Side-chain requirements for a nanobody against a fluoroacetyl-CoA thioesterase

The site on this fluoroacetyl-CoA thioesterase, from the Terrabacteria group, posed a problem of mixed chemistry. A helical stretch presented nonpolar proline and phenylalanine, while a neighbouring strand offered backbone groups and polar side chains, including a glutamate. A binder had to cover the nonpolar surface while replacing the hydrogen bonds that any buried polar group would lose with water. All structures and binding effects described here were computed rather than measured, and may be mistaken.

Target sequence: MDRQLNVGIQGEARLTVDESNTAIAHGSGTVSVLATPALIALLENAAQNSVAPFLEAGNTTVGTMVNIKHLAATPVGLNVVAVSRLTELDGRRLVFEVEARDEVEVVATGVHERFIIKADSFMKRAANKSKS

Starting nanobody sequence: QVQLVETGGGSVQAGDSLTLSCAASERTSDFYWQGWYRQVPGKEREPVAALGSSGEIRNYADSVEGRFTISRDNAKNTMYLRMSSLKPEDTAVYYCAAQKWDRRRGFRDYWGQGTQVTVSS

In silico complex, binder last:
């Protein structure tokens, strides 16, 4: 257990909507607004970065669940800020409340779960799938 | 190549305050996160405080919450750790760190050389 990791830890991440992160660019739609997959990645980034400084050396987190609603569109040119708050810590399982806002309104809310892993062990297990 | 340089360490008495500075060779607004760590001889380096990318989100280790304040001045590319109500157990070498995305190498952590803080009873 990482003794410095506590419920209430907050995180943030931001992006500017541009052609690289639109629904068109991600193939998830036909309009030029922030893609839901890109928004989800931003929410994950906020949560991941909030805890990374407080993990034991060699540990990281991996996403295990994303349950969000993408409530409003954000056009190219605007900024989006994602925030996270750690609400549950159960062994290696982490639960976050997450929210994103653009310059006008809340554009996403939800819950995200991550799991603390030892990077070396995790990658070794994953690499075993490539054996043949 | 990111360079981080700590200053402001020294010897003080319990109850005193001290402010550490971490000057960065690149824009601090480009970091994913920055933080302060400390290491007591014979122990592993431990986190003390961290800033998010905007400098608005601040998280602290339990042992320093309420006593230490992390902050950043982007115009000077400098992060600070204001330490008040210092205790002998705060004696350690203090390091600043930052994470940046590098197109060729991916996410990279950068560390300063460390500055000694000694708190006497």
């Amino acid at each position: 257990m990482d003794r410095q990791l506590n419920v209430g830890i907050q995180g943030e991440a931001r992006l500017t909507v541009d052609e690289s992160n639109t629904a068109i660019a991600h193939g998830s739609g036909t309009v030029s607004v922030l893609a839901t997959p890109a928004l989800i990645a931003l929410l994950e980034n906020a949560a991941q970065n909030s805890v990374a400084p407080f993990l034991e050396a060699g540990n990281t987190t991996v996403g295990t669940m994303v349950n969000i609603k993408h409530l409003a569109a954000t056009p190219v040119g605007l900024n989006v800020v994602a925030v996270s708050r750690l609400t549950e810590l159960d062994g290696r399982r982490l639960v976050f409340e997450v929210e994103a806002r653009d310059e006008v309104e809340v554009v996403a809310t939800g819950v995200h779960e991550r799991f603390i892993i030892k990077a070396d062990s995790f990658m070794k297990r994953a690499a075993n799938k490539s054996k043949s | 190549q990111v360079q981080l340089v700590e200053t402001g360490g020294g010897s003080v008495q319990a109850g005193d305050s001290l402010t550490l500075s971490c000057a960065a060779s690149e824009r601090t607004s480009d970091f994913y996160w920055q933080g302060w760590y400390r290491q007591v001889p014979g122990k592993e380096r431990e986190p003390v405080a961290a800033l998010g990318s905007s400098g608005e989100i601040r998280n602290y280790a339990d042992s320093v919450e309420g006593r230490f304040t992390i902050s950043r001045d982007n115009a000077k590319n400098t992060m600070y750790l204001r330490m008040s109500s210092l205790k002998p157990e705060d004696t350690a070498v203090y390091y600043c760190a930052a994470q940046k995305w590098d197109r060729r190498r991916g996410f990279r952590d950068y560390w300063g050389q460390g500055t000694q803080v000694t708190v006497s009873s």

Residues were numbered sequentially along each chain, without an antibody numbering scheme. Every swap was made in the binder, and each design was compared with the best obtained up to that point, called the reference. The starting nanobody was the first reference.

Introduced together, Ala50 to Asn and Ser54 to Asn were a predicted setback for binding. In CDR2, Ala50 had rested against the target's Pro53 and Phe54, and Ser54 had hydrogen-bonded to target Glu12, partly through its backbone. The variant could not be placed reliably on the target. An amide may have suited the nonpolar patch poorly, or the longer residue at 54 may have disturbed the bonding to the glutamate.

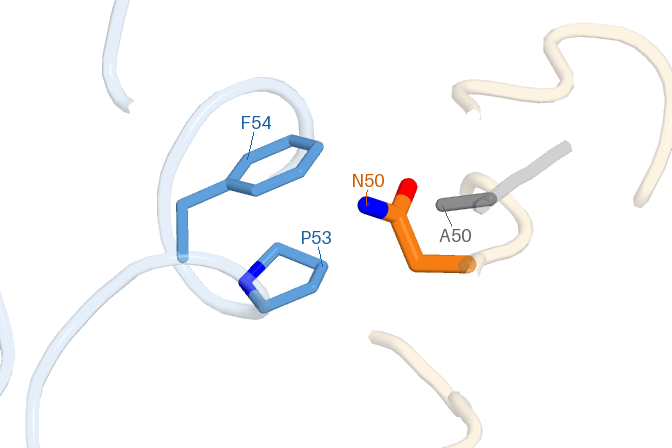
Binder Ala50 to Asn beside target Pro53 and Phe54, with the old side chain in gray, the new in orange and target residues in blue. Throughout, dashed lines are the polar contacts of just the one model drawn; the text follows the consensus of the predictions, so the two can differ.

With Arg58 to Lys in CDR2 and Arg103 to Lys in CDR3, the target was expected to be held about as tightly as before. Neither position made lasting contact with it, whether as arginine or lysine. Both swaps preserved positive charge, which was consistent with the neutral result, and neither was retained.

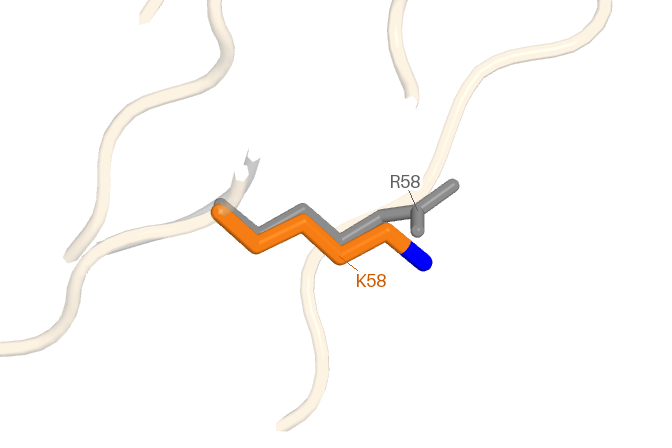
Binder Arg58 to Lys, with no target residue near enough to be drawn.

The design carrying Gly52 to Lys and Ile57 to Asn underperformed the reference in the prediction. Gly52 had only grazed target Glu12, whereas Ile57 had lain along the target strand over Gln10, Gly11 and Glu12. No dependable binding arrangement emerged. Asparagine gave up the hydrocarbon surface that had covered the strand, and a long, charged lysine may have been hard to accommodate nearby.

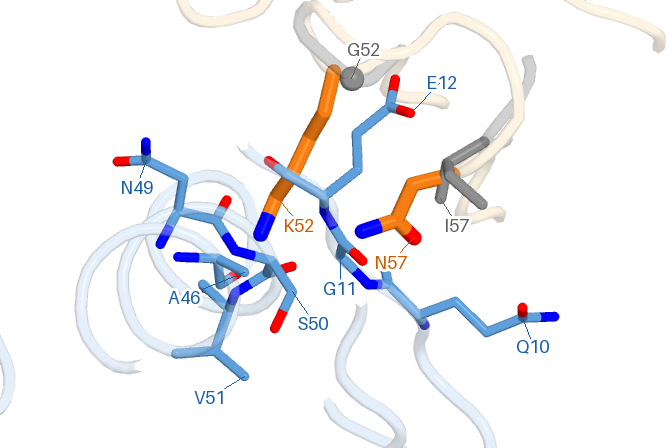
Binder Ile57 to Asn and Gly52 to Lys, overlaid on the reference pose, with target residues including Gln10, Gly11 and Glu12.

Ser53 to Asp with Asn59 to Trp appeared to compromise predicted binding. Ser53 had been marginal to target Glu12, but Asn59, also in CDR2, had packed against the target's Ile9 and Phe54 and hydrogen-bonded to the backbone of its Gln10. The variant's position was uncertain. Tryptophan was probably too bulky to reproduce that fit, although an aspartate near the glutamate could also have been repelled.

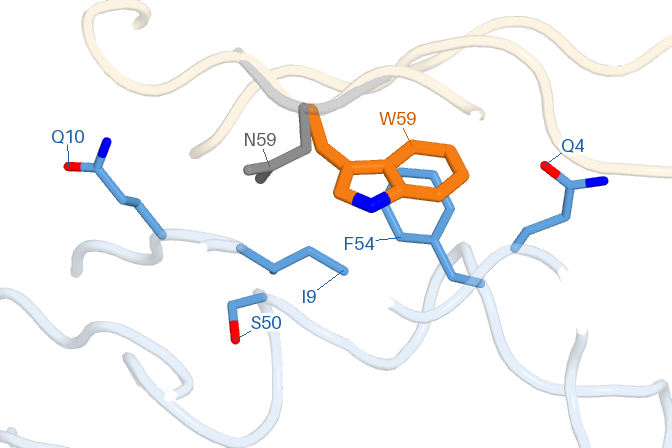
Binder Asn59 to Trp, overlaid on the reference pose, near target Ile9, Gln10 and Phe54.

When the binder took on Ser54 to Gln and Ile57 to Met, its modelled engagement was impaired. Both original residues had contacted the target strand, and no convincing complex formed without them. Glutamine could still donate hydrogen bonds and methionine was still nonpolar, but both were longer and more flexible, suggesting that shape mattered as well as chemical class.

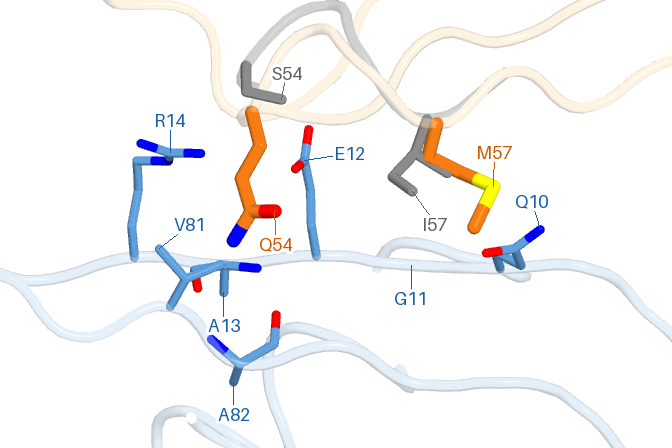
Binder Ile57 to Met and Ser54 to Gln, overlaid on the reference pose, along target Gln10 to Arg14.

With Ser54 to Pro and Ile57 to Thr in place, the target was predicted to be engaged worse than by the reference. The variant had no well-defined placement. Proline lacked both the hydroxyl and the backbone NH with which serine could donate to target Glu12. Threonine kept isoleucine's branching but offered less nonpolar surface to the strand. Either loss could have been responsible.

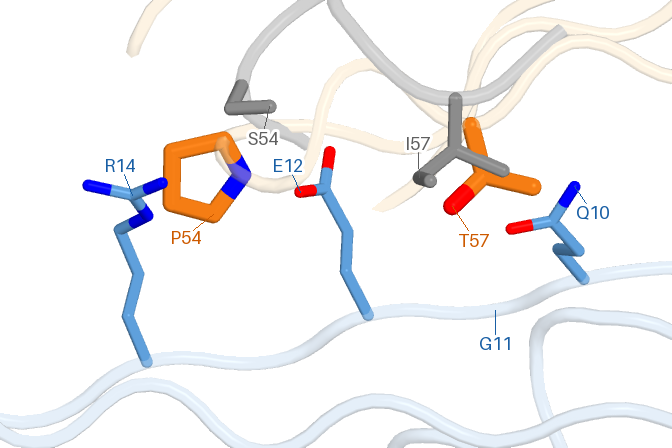
Binder Ile57 to Thr and Ser54 to Pro, overlaid on the reference pose, beside target Gln10, Gly11, Glu12 and Arg14.

Ser54 to His and Gly55 to Lys together amounted to a computed setback. Ser54 had bonded to target Glu12 and Gly55 had brushed it, but the new contacts could not be established. Although lysine might have complemented the acid, replacing two small residues with large ones plausibly distorted this part of CDR2.

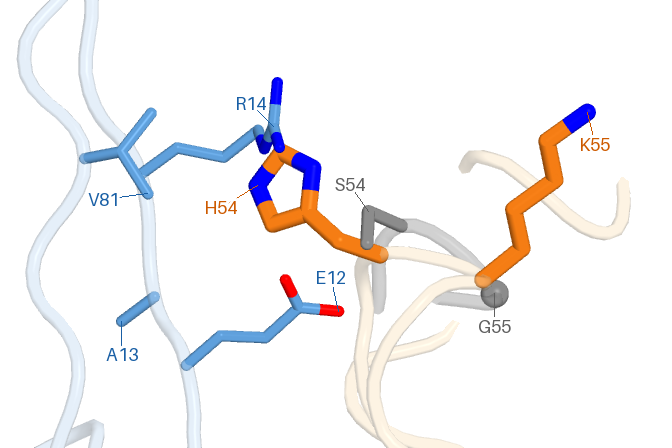
Binder Ser54 to His and Gly55 to Lys, overlaid on the reference pose, near target Glu12 and Arg14.

Adopting Gly52 to Ala and Ile57 to Ser was expected to leave the target more weakly held, and the complex was poorly determined. Alanine added only a methyl group near target Glu12, while serine removed most of the side chain that had covered target Gln10 to Glu12. Lost packing was the simpler explanation, though the pairing left this unproven.

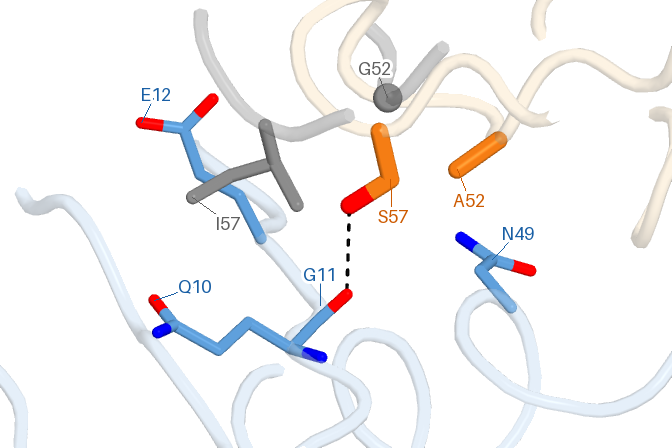
Binder Ile57 to Ser and Gly52 to Ala, with target Gln10, Gly11, Glu12 and Asn49.

A design combining Gly52 to Tyr and Ser53 to Gly fell short of the reference in predicted binding. Both original residues had made only glancing contact with target Glu12, yet the variant found no reliable pose. With so little direct contact to lose, crowding by the aromatic ring or a loosening of the loop seemed more likely causes.

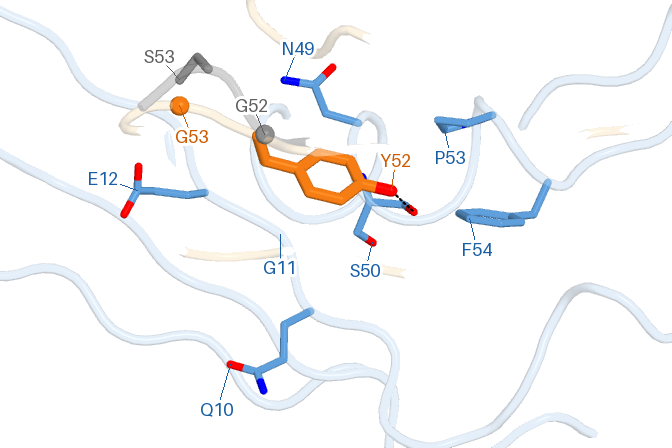
Binder Gly52 to Tyr and Ser53 to Gly, with target residues including Glu12, Asn49 and Phe54.

Tyr32 to Leu with Gly52 to Thr appeared to boost predicted binding greatly. In CDR1, Tyr32 had packed against target Asn45, whereas leucine only skimmed target Asn49. Position 52 went from grazing target Glu12 to packing against target Gly11. Because glycine leaves a strand's backbone exposed, a compact, branched threonine may have filled the space above it well. Removing the tyrosine could also have let the binder settle differently, so neither swap could be credited alone. Both were carried forward in the new reference.

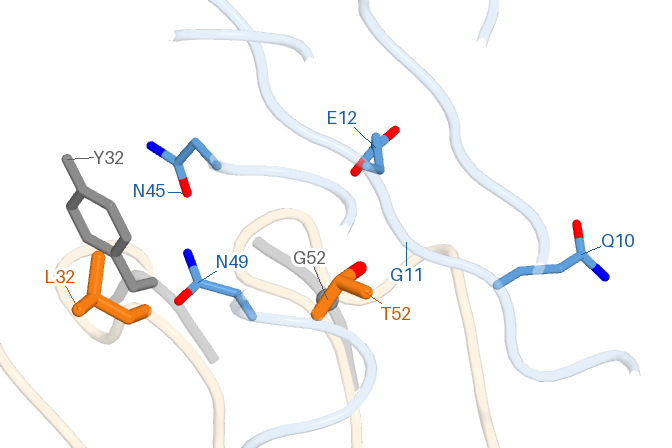
Binder Gly52 to Thr and Tyr32 to Leu, with target residues including Gly11, Glu12, Asn45 and Asn49.

Once this binder took on Glu56 to Tyr and Asn59 to His, its predicted engagement was severely impaired, with no trustworthy placement. Glu56, in CDR2, had scarcely reached target Glu12, while Asn59 had fitted against target Ile9 and Phe54 and bonded to the Gln10 backbone. Histidine, like tryptophan earlier, may have been unable to match the amide's geometry, though the tyrosine could have contributed.

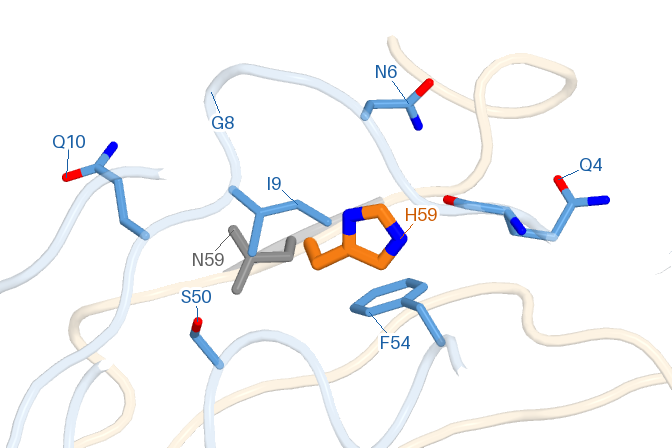
Binder Asn59 to His, overlaid on the reference pose, near target Ile9, Gln10 and Phe54.

With Ser54 to Thr and Ile57 to Ser, the target was modelled as far less well engaged than by the reference. There, Ser54 had hydrogen-bonded to target Glu12 and Ile57 had packed on target Gln10 and Glu12. The variant's contacts were unresolved. Threonine retained a hydroxyl, so suspicion again fell on shortening residue 57, although the extra methyl at 54 was not cleared.

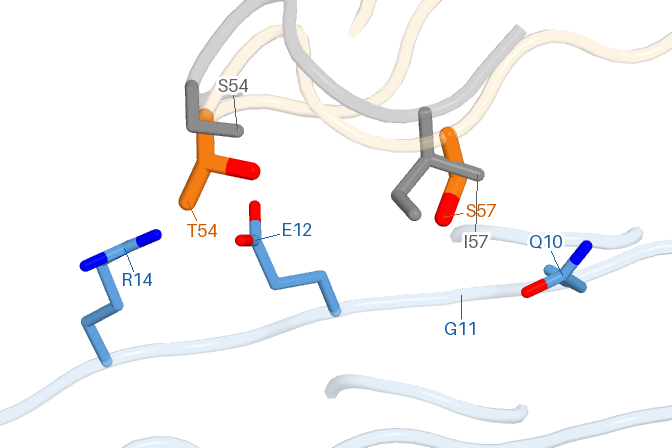
Binder Ile57 to Ser and Ser54 to Thr, overlaid on the reference pose, beside target Gln10, Gly11, Glu12 and Arg14.

Introducing Trp33 to Ile and Ala50 to Val was a large predicted setback. Trp33, in CDR1, had covered the target's Ala52 and Pro53, and binder Ala50 had met target Pro53 and Phe54. Although both replacements were nonpolar, no credible pose remained. Isoleucine lacked the flat face that packs well on proline, and valine may have overfilled a space suited to a methyl group.

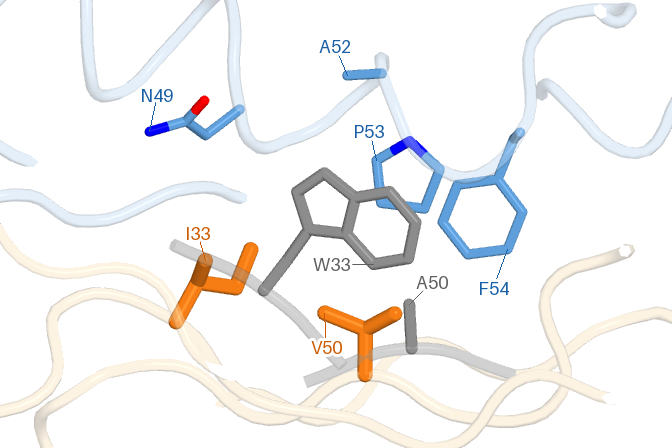
Binder Trp33 to Ile and Ala50 to Val, with target Asn49, Ala52, Pro53 and Phe54.

With Leu32 to Ile and Thr52 to Glu adopted, the target was expected to be held much more weakly, and the binder's position became indeterminate. Leu32 had hardly met target Asn49, but Thr52 had sat against target Gly11. Glutamate replaced that compact side chain with a longer one and brought negative charge near target Glu12, making it the likelier cause.

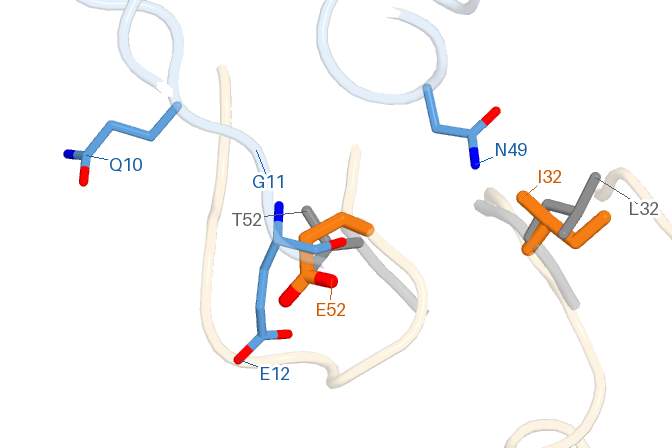
Binder Thr52 to Glu and Leu32 to Ile, overlaid on the reference pose, near target Gln10, Gly11, Glu12 and Asn49.

The design with Arg58 to Lys and Phe107 to Tyr outperformed the reference in predicted binding. Neither position 58 nor position 107, in CDR3, touched the target consistently before or after, so the contacts did not explain the gain. The lysine had earlier been part of a neutral pair, but in a different background, and the tyrosine was never tested alone. Both swaps entered the reference.

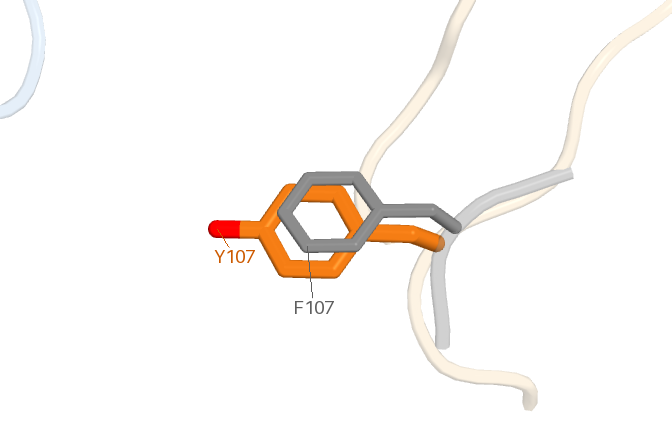
Binder Phe107 to Tyr, with no target residue within drawing range.

Ala50 to Tyr with Thr52 to Ile appeared to compromise modelled binding severely. In the updated reference, Thr52 had packed on target Gly11 and Glu12 and also hydrogen-bonded to the glutamate, while Ala50 still met target Pro53 and Phe54. The variant could not be confidently positioned. Isoleucine lacked threonine's hydroxyl, and tyrosine may have been much too large for the alanine's place.

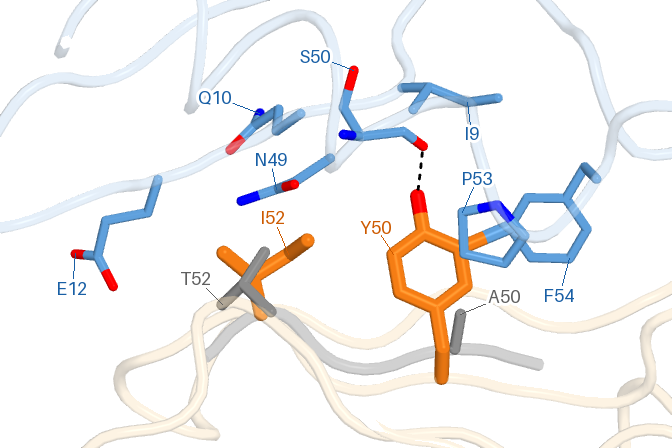
Binder Ala50 to Tyr and Thr52 to Ile, with target residues including Glu12, Pro53 and Phe54.

The best design overall therefore carried Tyr32 to Leu, Gly52 to Thr, Arg58 to Lys and Phe107 to Tyr. It was predicted to bind far better than the starting nanobody, with moderate confidence in its interface.

Final nanobody sequence: QVQLVETGGGSVQAGDSLTLSCAASERTSDFLWQGWYRQVPGKEREPVAALTSSGEIKNYADSVEGRFTISRDNAKNTMYLRMSSLKPEDTAVYYCAAQKWDRRRGYRDYWGQGTQVTVSS

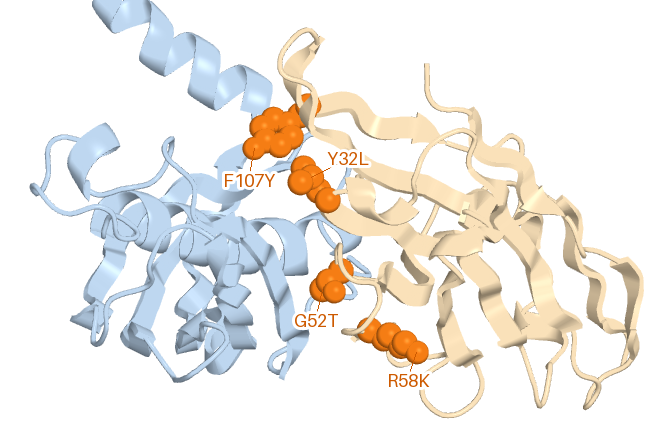
The whole final complex, with the target in pale blue, the binder in pale orange and side chains differing from the start as orange spheres.

Taken together, the predictions favored a close fit by CDR2, supported by CDR1 and the framework. Against the target's helical patch of Ala52, Pro53 and Phe54, they favored a broad aromatic Trp33 and a small nonpolar Ala50 on the binder. Along the target strand, they favored the compact hydroxyl residues Thr52 and Ser54 for bonding to target Glu12, a branched nonpolar Ile57 for packing, and the amide of Asn59 for reaching the target's Gln10 backbone. The untested framework contacts completed the interface: binder Tyr37 bonded to the target's Pro53 backbone, Pro47 packed on target Gln4 and Phe54, Ala61 met target Gln4, and Asp62 bonded to target Gln4 and Asn6.

Because swaps always came in pairs, these preferences remained inferences. Within that limit, the predictions argued against enlarging binder position 50, placing long, charged or aromatic side chains at 52, substituting rings at 59, or replacing Trp33, Ser54 or Ile57, even with residues of similar chemistry.